The target is a CSD domain-containing protein: MIKGTCKWFNATKGYGFIAVEGEDDVFVHISEVQKCGITLEEGAVVTFEKQVGNNGKQSACNLALAE

The starting binder is a nanobody, numbered sequentially along its chain: QVQLVESGGGLVQAGGSLRLSCAASGRFSFIILDGWYRQAPGKQRELVAAIYFDGTTIYGDFVKGRFTISRGNAKNTVYLQMNSLSVEDTAVYYCAADVYDRTRTDYNFDSIYDYWGQGTQVTVSS

Folding the sequences together gives this model.
């Protein structure tokens, strides 16, 4: 369970990034945002998990608004 | 700056195959989104295929399983494998990309892609 802040998310592009203190930004695809039914905007505080795809890249999953 | 250079276009007979390549160069940490688009004379530019950083792929409806987008082992190269080509596939094919760099602040949120190549012609003869 990782806490982060949405750096930006853009539905036209279909992705965004979550900032995590002391770590690199984490990629999030629009499908993960749609699964949890939230509106992800710059500054939103979220909790999430990292997943590793078949290509070895890490991305966010299991998103939820924290506050 | 980021530059995208397409290659692999040309003339091919109907039923044949081509493999397009797009090489990205410039200052960035990684590519977030790669895409291939095409435009035939008198038509609007349309999505052929796209691949995201996490490996998620999208294909245009007309592809019908004939084309495959992939990333090569070499950094910053995306491929479009086109099989079972028909004359309707004749078009200029464009590579497009969004890139990530930690210090970058100039994203264009009004557009799907920030960078485009100059295009490569694919001509399918009957």
């Amino acid at each position: 369970m990782i806490k982060g802040t949405c750096k930006w998310f853009n539905a036209t592009k279909g992705y965004g990034f979550i900032a995590v203190e002391g770590e690199d930004d984490v990629f999030v695809h629009i499908s993960e945002v749609q699964k949890c039914g939230i509106t992800l905007e710059e500054g939103a505080v979220v909790t999430f998990e990292k997943q590793v795809g078949n290509n070895g890249k890490q991305s966010a999953c299991n998103l939820a608004l924290a506050e | 700056q980021v530059q995208l250079v397409e290659s692999g276009g040309g003339l091919v007979q109907a039923g044949g195959s081509l493999r397009l390549s797009c090489a990205a160069s410039g200052r960035f940490s990684f590519i977030i989104l790669d895409g291939w688009y095409r435009q035939a004379p008198g038509k609007q530019r349309e999505l052929v295929a796209a691949i995201y950083f996490d490996g998620t792929t999208i294909y245009g409806d007309f592809v019908k399983g004939r084309f495959t987008i992939s990333r090569g082992n070499a950094k910053n190269t995306v491929y479009l494998q086109m099989n079972s080509l028909s004359v309707e596939d004749t078009a200029v094919y464009y590579c497009a990309a969004d890139v990530y760099d930690r210090t970058r602040t100039d994203y264009n949120f009004d557009s799907i892609y920030d960078y485009w190549g100059q295009g490569t012609q694919v001509t399918v003869s009957s």

All structures here are computed, and each mutation's effect is inferred from those predictions rather than measured.

## Variant 1: Tyr113→Phe

The binder's Tyr113, in CDR3, only grazes the target's Lys13. With Tyr113→Phe, predicted affinity increases, and this variant becomes the current lead. Phenylalanine keeps the ring, drops the hydroxyl and meets Lys13 just as lightly, so the contacts don't explain the gain.

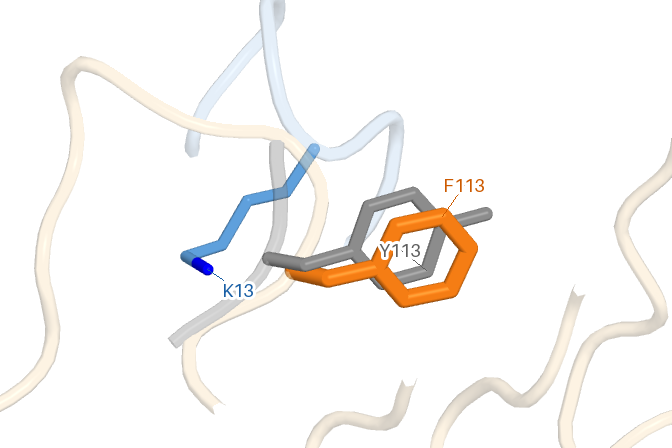
Tyr113→Phe beside the target's Lys13, with the old side chain in gray, the new one in orange and the target in blue. Dashes in these pictures mark polar contacts in a single prediction; the description keeps to bonds found in a majority of the models.

## Variant 2: Ile112→Asp

Next door, Ile112 rests against the target's Thr12 and hydrogen-bonds through its backbone to the target's Lys13. Ile112→Asp leaves computed binding about the same and is not kept. Aspartate retains the backbone bond but loses Thr12, while other CDR3 contacts come and go. A hydrophobic side chain seems dispensable here.

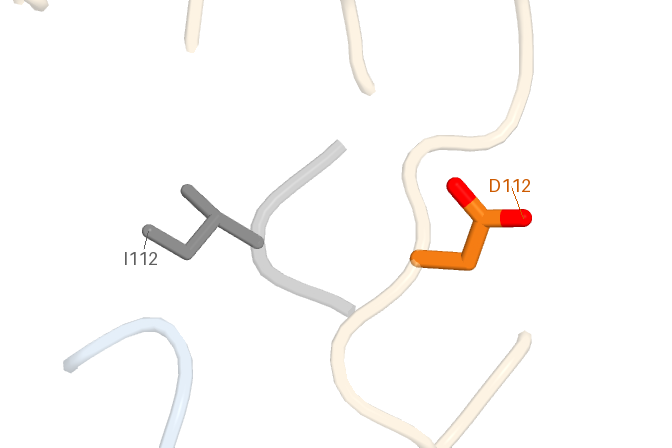
Ile112→Asp, with the old binder laid onto the new pose and no target residue near enough to draw.

## Variant 3: Tyr52→Phe and Tyr100→Gly

In CDR2, Tyr52 lies against the target's Gly14, Tyr15, Phe27 and His29 and hydrogen-bonds to the backbone of Lys13. In CDR3, Tyr100 contacts the target's Phe17 and hydrogen-bonds to its Asp25. With Tyr52→Phe and Tyr100→Gly, the variant is expected to be a weaker binder, and the current lead stays.

Phe52 keeps the ring contacts but lacks the hydroxyl for the hydrogen bond, and Gly100 has no lasting contact. The binder's Phe109 also loses part of its hold. Either mutation could be responsible.

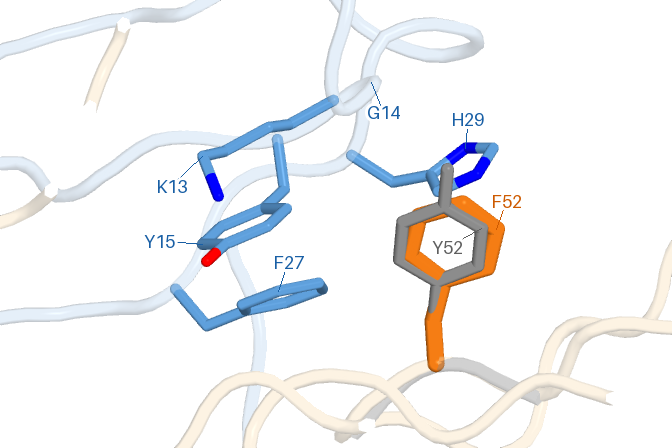
Tyr52→Phe among the target's Lys13, Gly14, Tyr15, Phe27 and His29.

## Variant 4: Positions 52, 55, 100 and 109

This variant combines Tyr52→Leu, Gly55→His, Tyr100→Lys and Phe109→Leu. Both tyrosines sit against target aromatics, Gly55 brushes the target's Asn55, and Phe109 nestles against its Trp8, Asn10 and Lys13. Predicted affinity decreases sharply, and nothing is kept. The binder cannot be placed reliably, so there are no new contacts to interpret, though removing so much aromatic surface is a plausible cause.

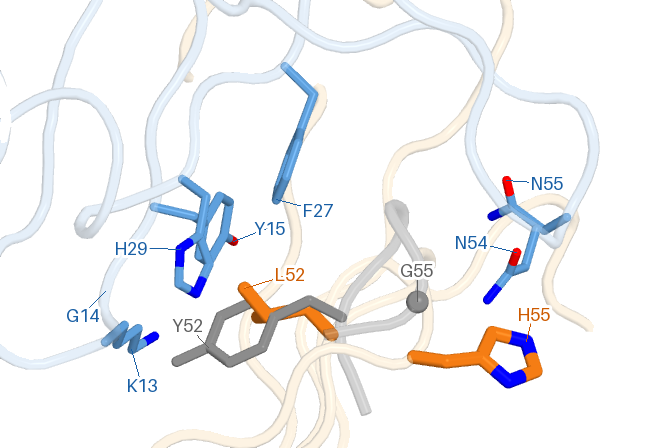
Tyr52→Leu and Gly55→His with the target's Lys13, Gly14, Tyr15, Phe27, His29, Asn54 and Asn55.

## Variant 5: Ile58→Leu

Ile58 belongs to CDR2 but has no consistent contact with the target. Ile58→Leu makes essentially no difference to predicted affinity, so the current lead stands. Leucine doesn't engage the target either, which probably explains why this conservative swap is tolerated.

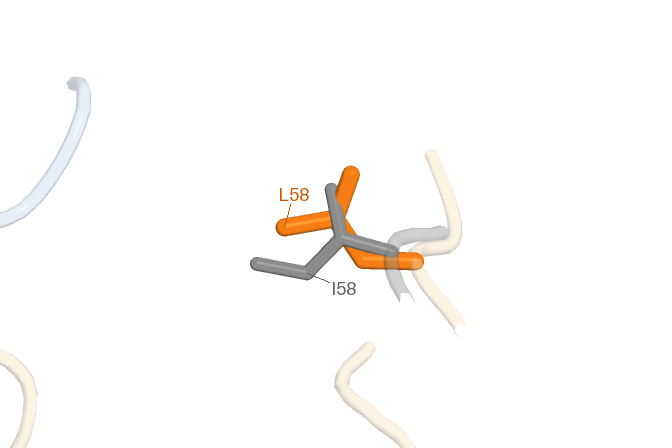
Ile58→Leu, with no target residue close enough to show.

## Variant 6: Tyr100→Ile

Tyr100→Ile alone replaces the binder ring that meets the target's Phe17 and Asp25. Computed binding goes down, and the mutation is dropped. The resulting pose is too uncertain to read. Isoleucine has neither a flat ring nor a hydroxyl, suggesting that hydrophobicity is not enough here.

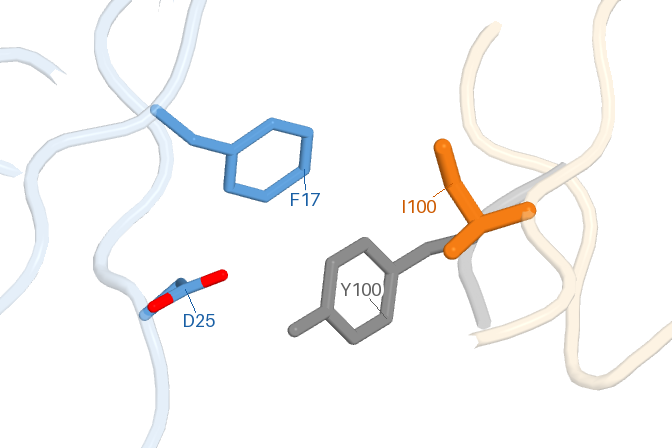
Tyr100→Ile near the target's Phe17 and Asp25.

## Variant 7: Tyr100→Gln

Tyr100→Gln puts a polar amide in the same spot, facing the target's Phe17 and Asp25. It is predicted to weaken binding, so tyrosine stays. Although glutamine can form hydrogen bonds, it finds no stable partner on the target. The site likely favors tyrosine's combination of a ring for Phe17 and a rigidly positioned hydroxyl for Asp25.

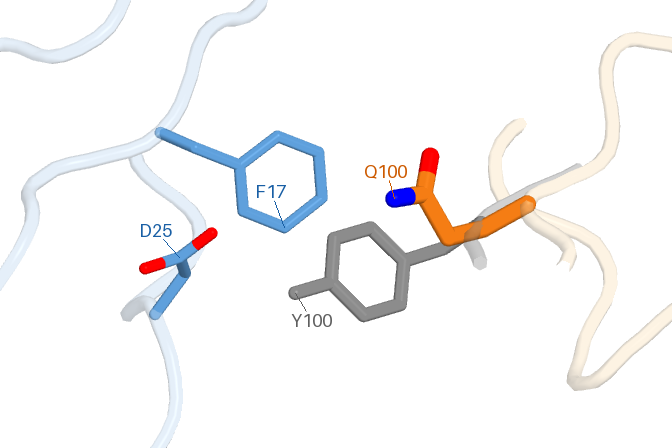
Tyr100→Gln near the target's Phe17 and Asp25.

## Variant 8: Positions 30, 52, 107 and 112

Here Phe30→Tyr, Tyr52→Asp, Tyr107→Phe and Ile112→His arrive together. In that order, the old residues touch the target's Phe17, its Tyr15 and Phe27 patch, its Trp8 and its Thr12. The variant is expected to be a much weaker binder and is set aside. No dependable pose emerges. Placing charged Asp52 against aromatic rings could be costly, but its effect can't be separated from the others.

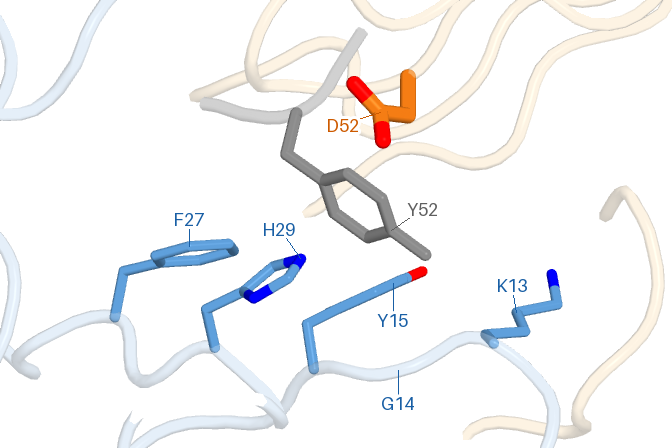
Tyr52→Asp with the target's Lys13, Gly14, Tyr15, Phe27 and His29.

## Variant 9: Asp54→Gly

Asp54, in CDR2, leans on the target's Phe27. When Asp54→Gly removes that side chain, predicted affinity decreases, and the current lead is unchanged. Glycine only skims the target's Phe27, Gly53 and Asn54. Lost packing and a floppier loop may both contribute.

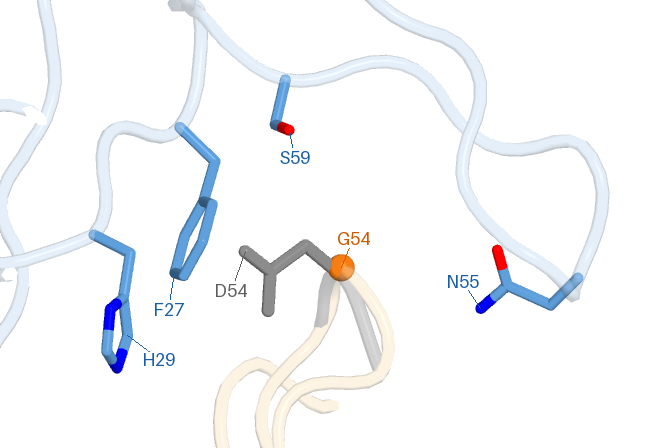
Asp54→Gly with the target's Phe27, His29, Asn55 and Ser59.

## Variant 10: Phe53→Val and Thr57→Ile

Also in CDR2, Phe53 sits against the target's Phe27 and Lys57, with its backbone hydrogen-bonded to Asn55. The binder's Thr57 has no regular target partner. Together, Phe53→Val and Thr57→Ile are predicted to strengthen binding, and both join the current lead.

Val53 still reaches Phe27 and Lys57, so those contacts don't require a ring, while Ile57 stays out of contact. The Asn55 bond disappears, as does Tyr52's contact with the target's Gly14. The contacts thus offer no clear reason for the gain, and neither mutation can take sole credit.

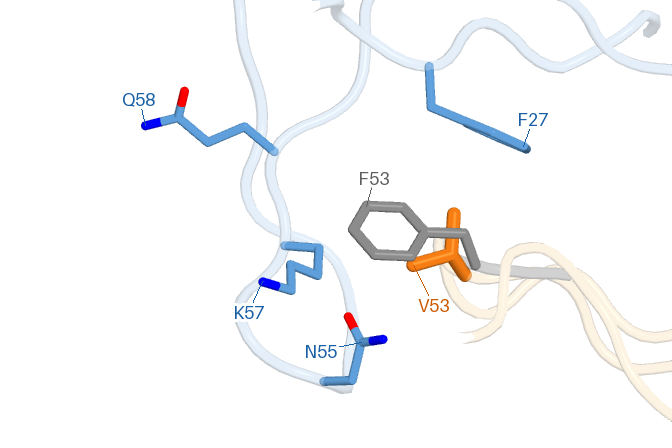
Phe53→Val beside the target's Phe27, Asn55, Lys57 and Gln58.

## Variant 11: Positions 54, 55, 100 and 102

The mutations are Asp54→Thr, Gly55→Thr, Tyr100→Val and Arg102→Lys. Beforehand, Asp54 meets the target's Phe27, Gly55 grazes its Asn54, Tyr100 spans its Phe17 and Asp25, and Arg102 forms a salt bridge with its Asp24. Computed binding goes down steeply, and none is carried forward.

Both threonines engage Asn54, but Val100 hardly reaches Phe17 and Lys102 loses the salt bridge despite keeping the charge. The binder's Phe30 also leaves Phe17. These losses appear to outweigh the new CDR2 contacts.

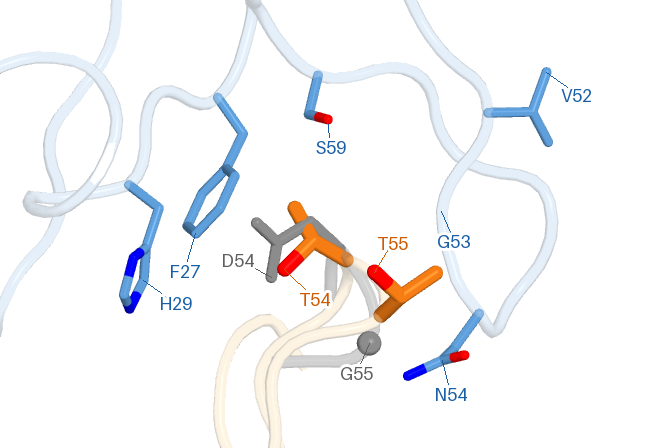
Asp54→Thr and Gly55→Thr with the target's Phe27, His29, Val52, Gly53, Asn54 and Ser59.

## Variant 12: Positions 29, 30, 33 and 103

Ser29→Arg, Phe30→Leu and Leu33→Ala alter CDR1, alongside Thr103→Asp in CDR3. Phe30 contacts the target's Phe17 and Lys57, and Leu33 its Tyr15, while Ser29 and Thr103 have no persistent contacts. Predicted affinity increases, making this the current lead.

Arg29 forms a salt bridge with the target's Asp24, though it also sits near the positive Lys57. Leu30 and Ala33 make only glancing contact, and Asp103 nothing lasting. Tyr100 now reaches Asp24 and Lys57, and Val53 pairs backbones with the target's Asn54, while Tyr52 and Ile112 lose their hydrogen bonds to its Lys13. The new bonds to Asp24 may drive the gain, but no mutation is tested alone.

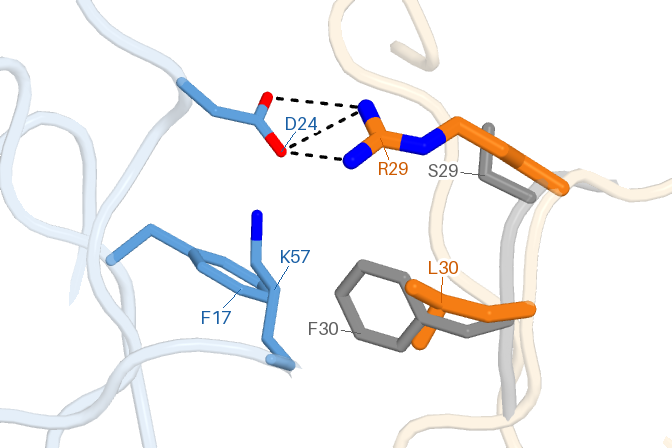
Phe30→Leu and Ser29→Arg with the target's Phe17, Asp24 and Lys57.

## Variant 13: Tyr100→Asn and Arg102→Tyr

In the current lead, Tyr100 engages the target's Phe17, Asp24, Asp25 and Lys57. Arg102 now hydrogen-bonds through its own backbone to the target's Lys7, and also bonds to the backbone of its Glu23. Tyr100→Asn with Arg102→Tyr is predicted to weaken binding greatly, and the pair is discarded.

Neither new residue holds on to the target, and Arg29's salt bridge and Val53's backbone bond vanish too. That spread suggests this part of CDR3 helps seat the other loops.

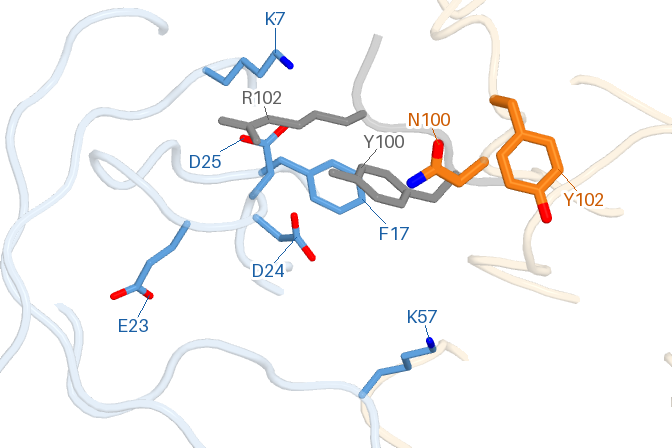
Tyr100→Asn and Arg102→Tyr with the target's Lys7, Phe17, Glu23, Asp24, Asp25 and Lys57.

## Variant 14: Ile112→Pro

By now, the binder's Ile112 only brushes the target's Thr12 and Lys13. With Ile112→Pro, computed binding goes up, and proline enters the current lead.

Its own contacts are equally faint. Elsewhere, Leu30, Ile32 and Asp98 settle against the target's Asn55, Lys57 and Lys13, respectively, while Val53 loses its backbone bond. Since aspartate here was neutral in an earlier background, the benefit may come from proline restraining the loop's backbone.

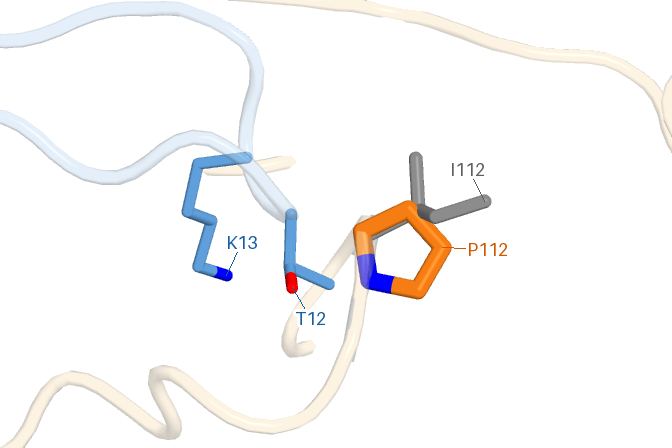
Ile112→Pro beside the target's Thr12 and Lys13.

## Variant 15: Ile32→Leu and Phe113→Arg

Ile32, in CDR1, fits among the target's Tyr15, Phe17, Phe27 and Lys57, whereas Phe113 just reaches the target's Lys13. Combining Ile32→Leu with Phe113→Arg lowers predicted affinity, so neither is kept.

Arg113 gains a hydrogen bond to the Lys13 backbone, but Leu32 loses Phe27 and Lys57, and nearby Leu30 loses its packing too. Isoleucine's branching may fit this surface better, although the arginine could share the blame.

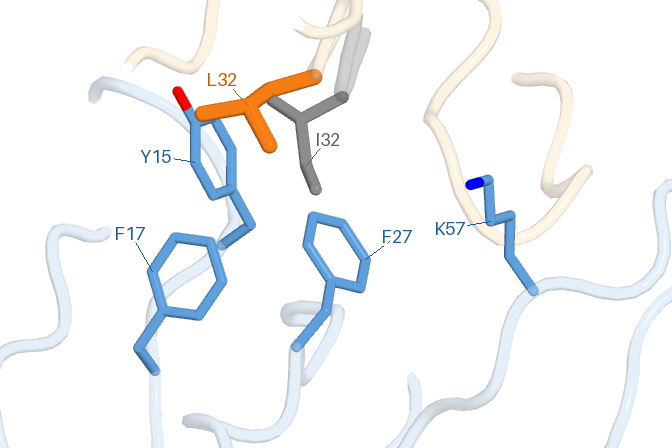
Ile32→Leu among the target's Tyr15, Phe17, Phe27 and Lys57.

## Variant 16: Positions 30, 56, 102 and 107

This variant carries Leu30→His, Thr56→Asn, Arg102→Gln and Tyr107→Met. Leu30 touches the target's Asn55 and Lys57, Thr56 its His29, Arg102 its Lys7 and Glu23, and Tyr107 its Trp8. The result is expected to be a weaker binder, and the current lead remains.

His30 hydrogen-bonds to Lys57, Gln102 trades Glu23 for the target's Asp24 and Asp25, and Asn56 and Met107 keep the old partners. However, Ile32 slips off Lys57 and Tyr100 loses its hydrogen bond to Asp24. The new contacts may come at the expense of more useful ones.

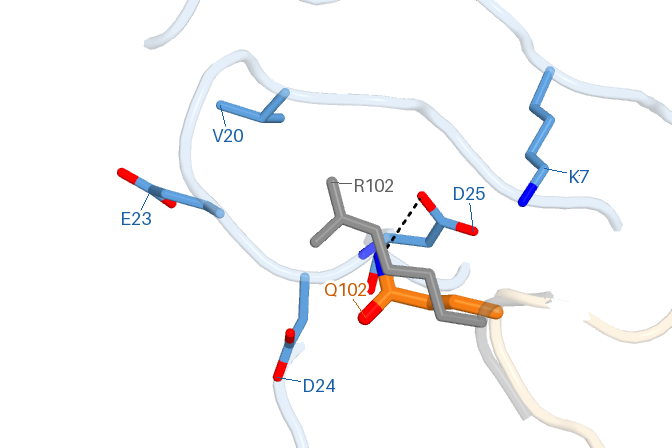
Arg102→Gln with the target's Lys7, Val20, Glu23, Asp24 and Asp25.

## Variant 17: Positions 56, 58, 112 and 113

Thr56→Ser and Ile58→Glu accompany two reversions, Pro112→Ile and Phe113→Tyr. Thr56 rests on the target's His29, which Ile58 now grazes, while Pro112 and Phe113 lightly touch its Lys13. Predicted affinity decreases markedly, and the variant is dropped.

Ser56 keeps His29, Glu58 has no stable contact, and the reverted residues remain peripheral. Tyr100 adds a hydrogen bond to the target's Lys57, but the packing that arrived with proline disappears. Undoing two individually favorable mutations probably contributes, though the CDR2 changes may matter as well.

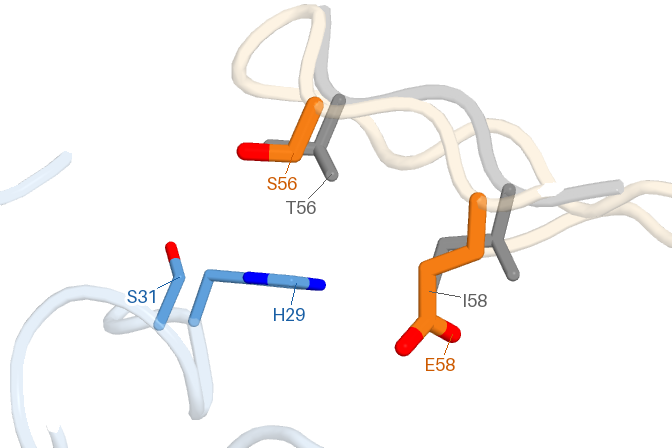
Thr56→Ser and Ile58→Glu near the target's His29 and Ser31.

## The final design

Variant 14 is the best overall and is predicted to bind far more strongly than the starting nanobody. It carries Ser29→Arg, Phe30→Leu, Leu33→Ala, Phe53→Val, Thr57→Ile, Thr103→Asp, Ile112→Pro and Tyr113→Phe, and its interface is modelled with confidence.

Its sequence is: QVQLVESGGGLVQAGGSLRLSCAASGRFRLIIADGWYRQAPGKQRELVAAIYVDGTIIYGDFVKGRFTISRGNAKNTVYLQMNSLSVEDTAVYYCAADVYDRDRTDYNFDSPFDYWGQGTQVTVSS

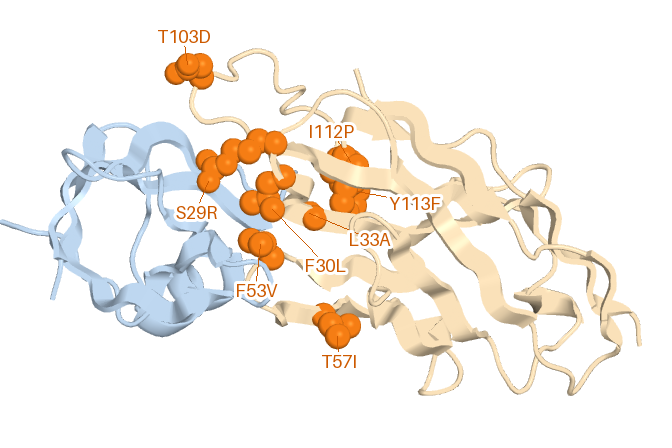
The whole final complex, with the target in pale blue, the binder in pale orange and side chains that differ from the start as orange spheres.

## What this target wants

The predictions favor covering the target's aromatic face, Tyr15, Phe17 and Phe27, with well-fitted hydrophobic groups from the binder's Ile32, Tyr52, Val53 and Tyr100. The evidence is clearest for Tyr100, which offers both a ring and hydrogen bonds to the target's Asp24 and Asp25. Tyr107 and Phe109 cover the target's Trp8, although neither is mutated alone.

Around that face, the favored design matches charges: the binder's Asp98 and Asp114 pair with the target's Lys13, while Arg29 and Arg102 reach the target's acidic loop at Asp24 and Glu23. Proline at binder position 112 and phenylalanine at 113 are also preferred, despite little direct contact.

The predictions argue against replacing Tyr100 or cutting Asp54 back to glycine. Changes at Ile32, Tyr52 and Arg102 also look risky, though that evidence comes only from combined mutations.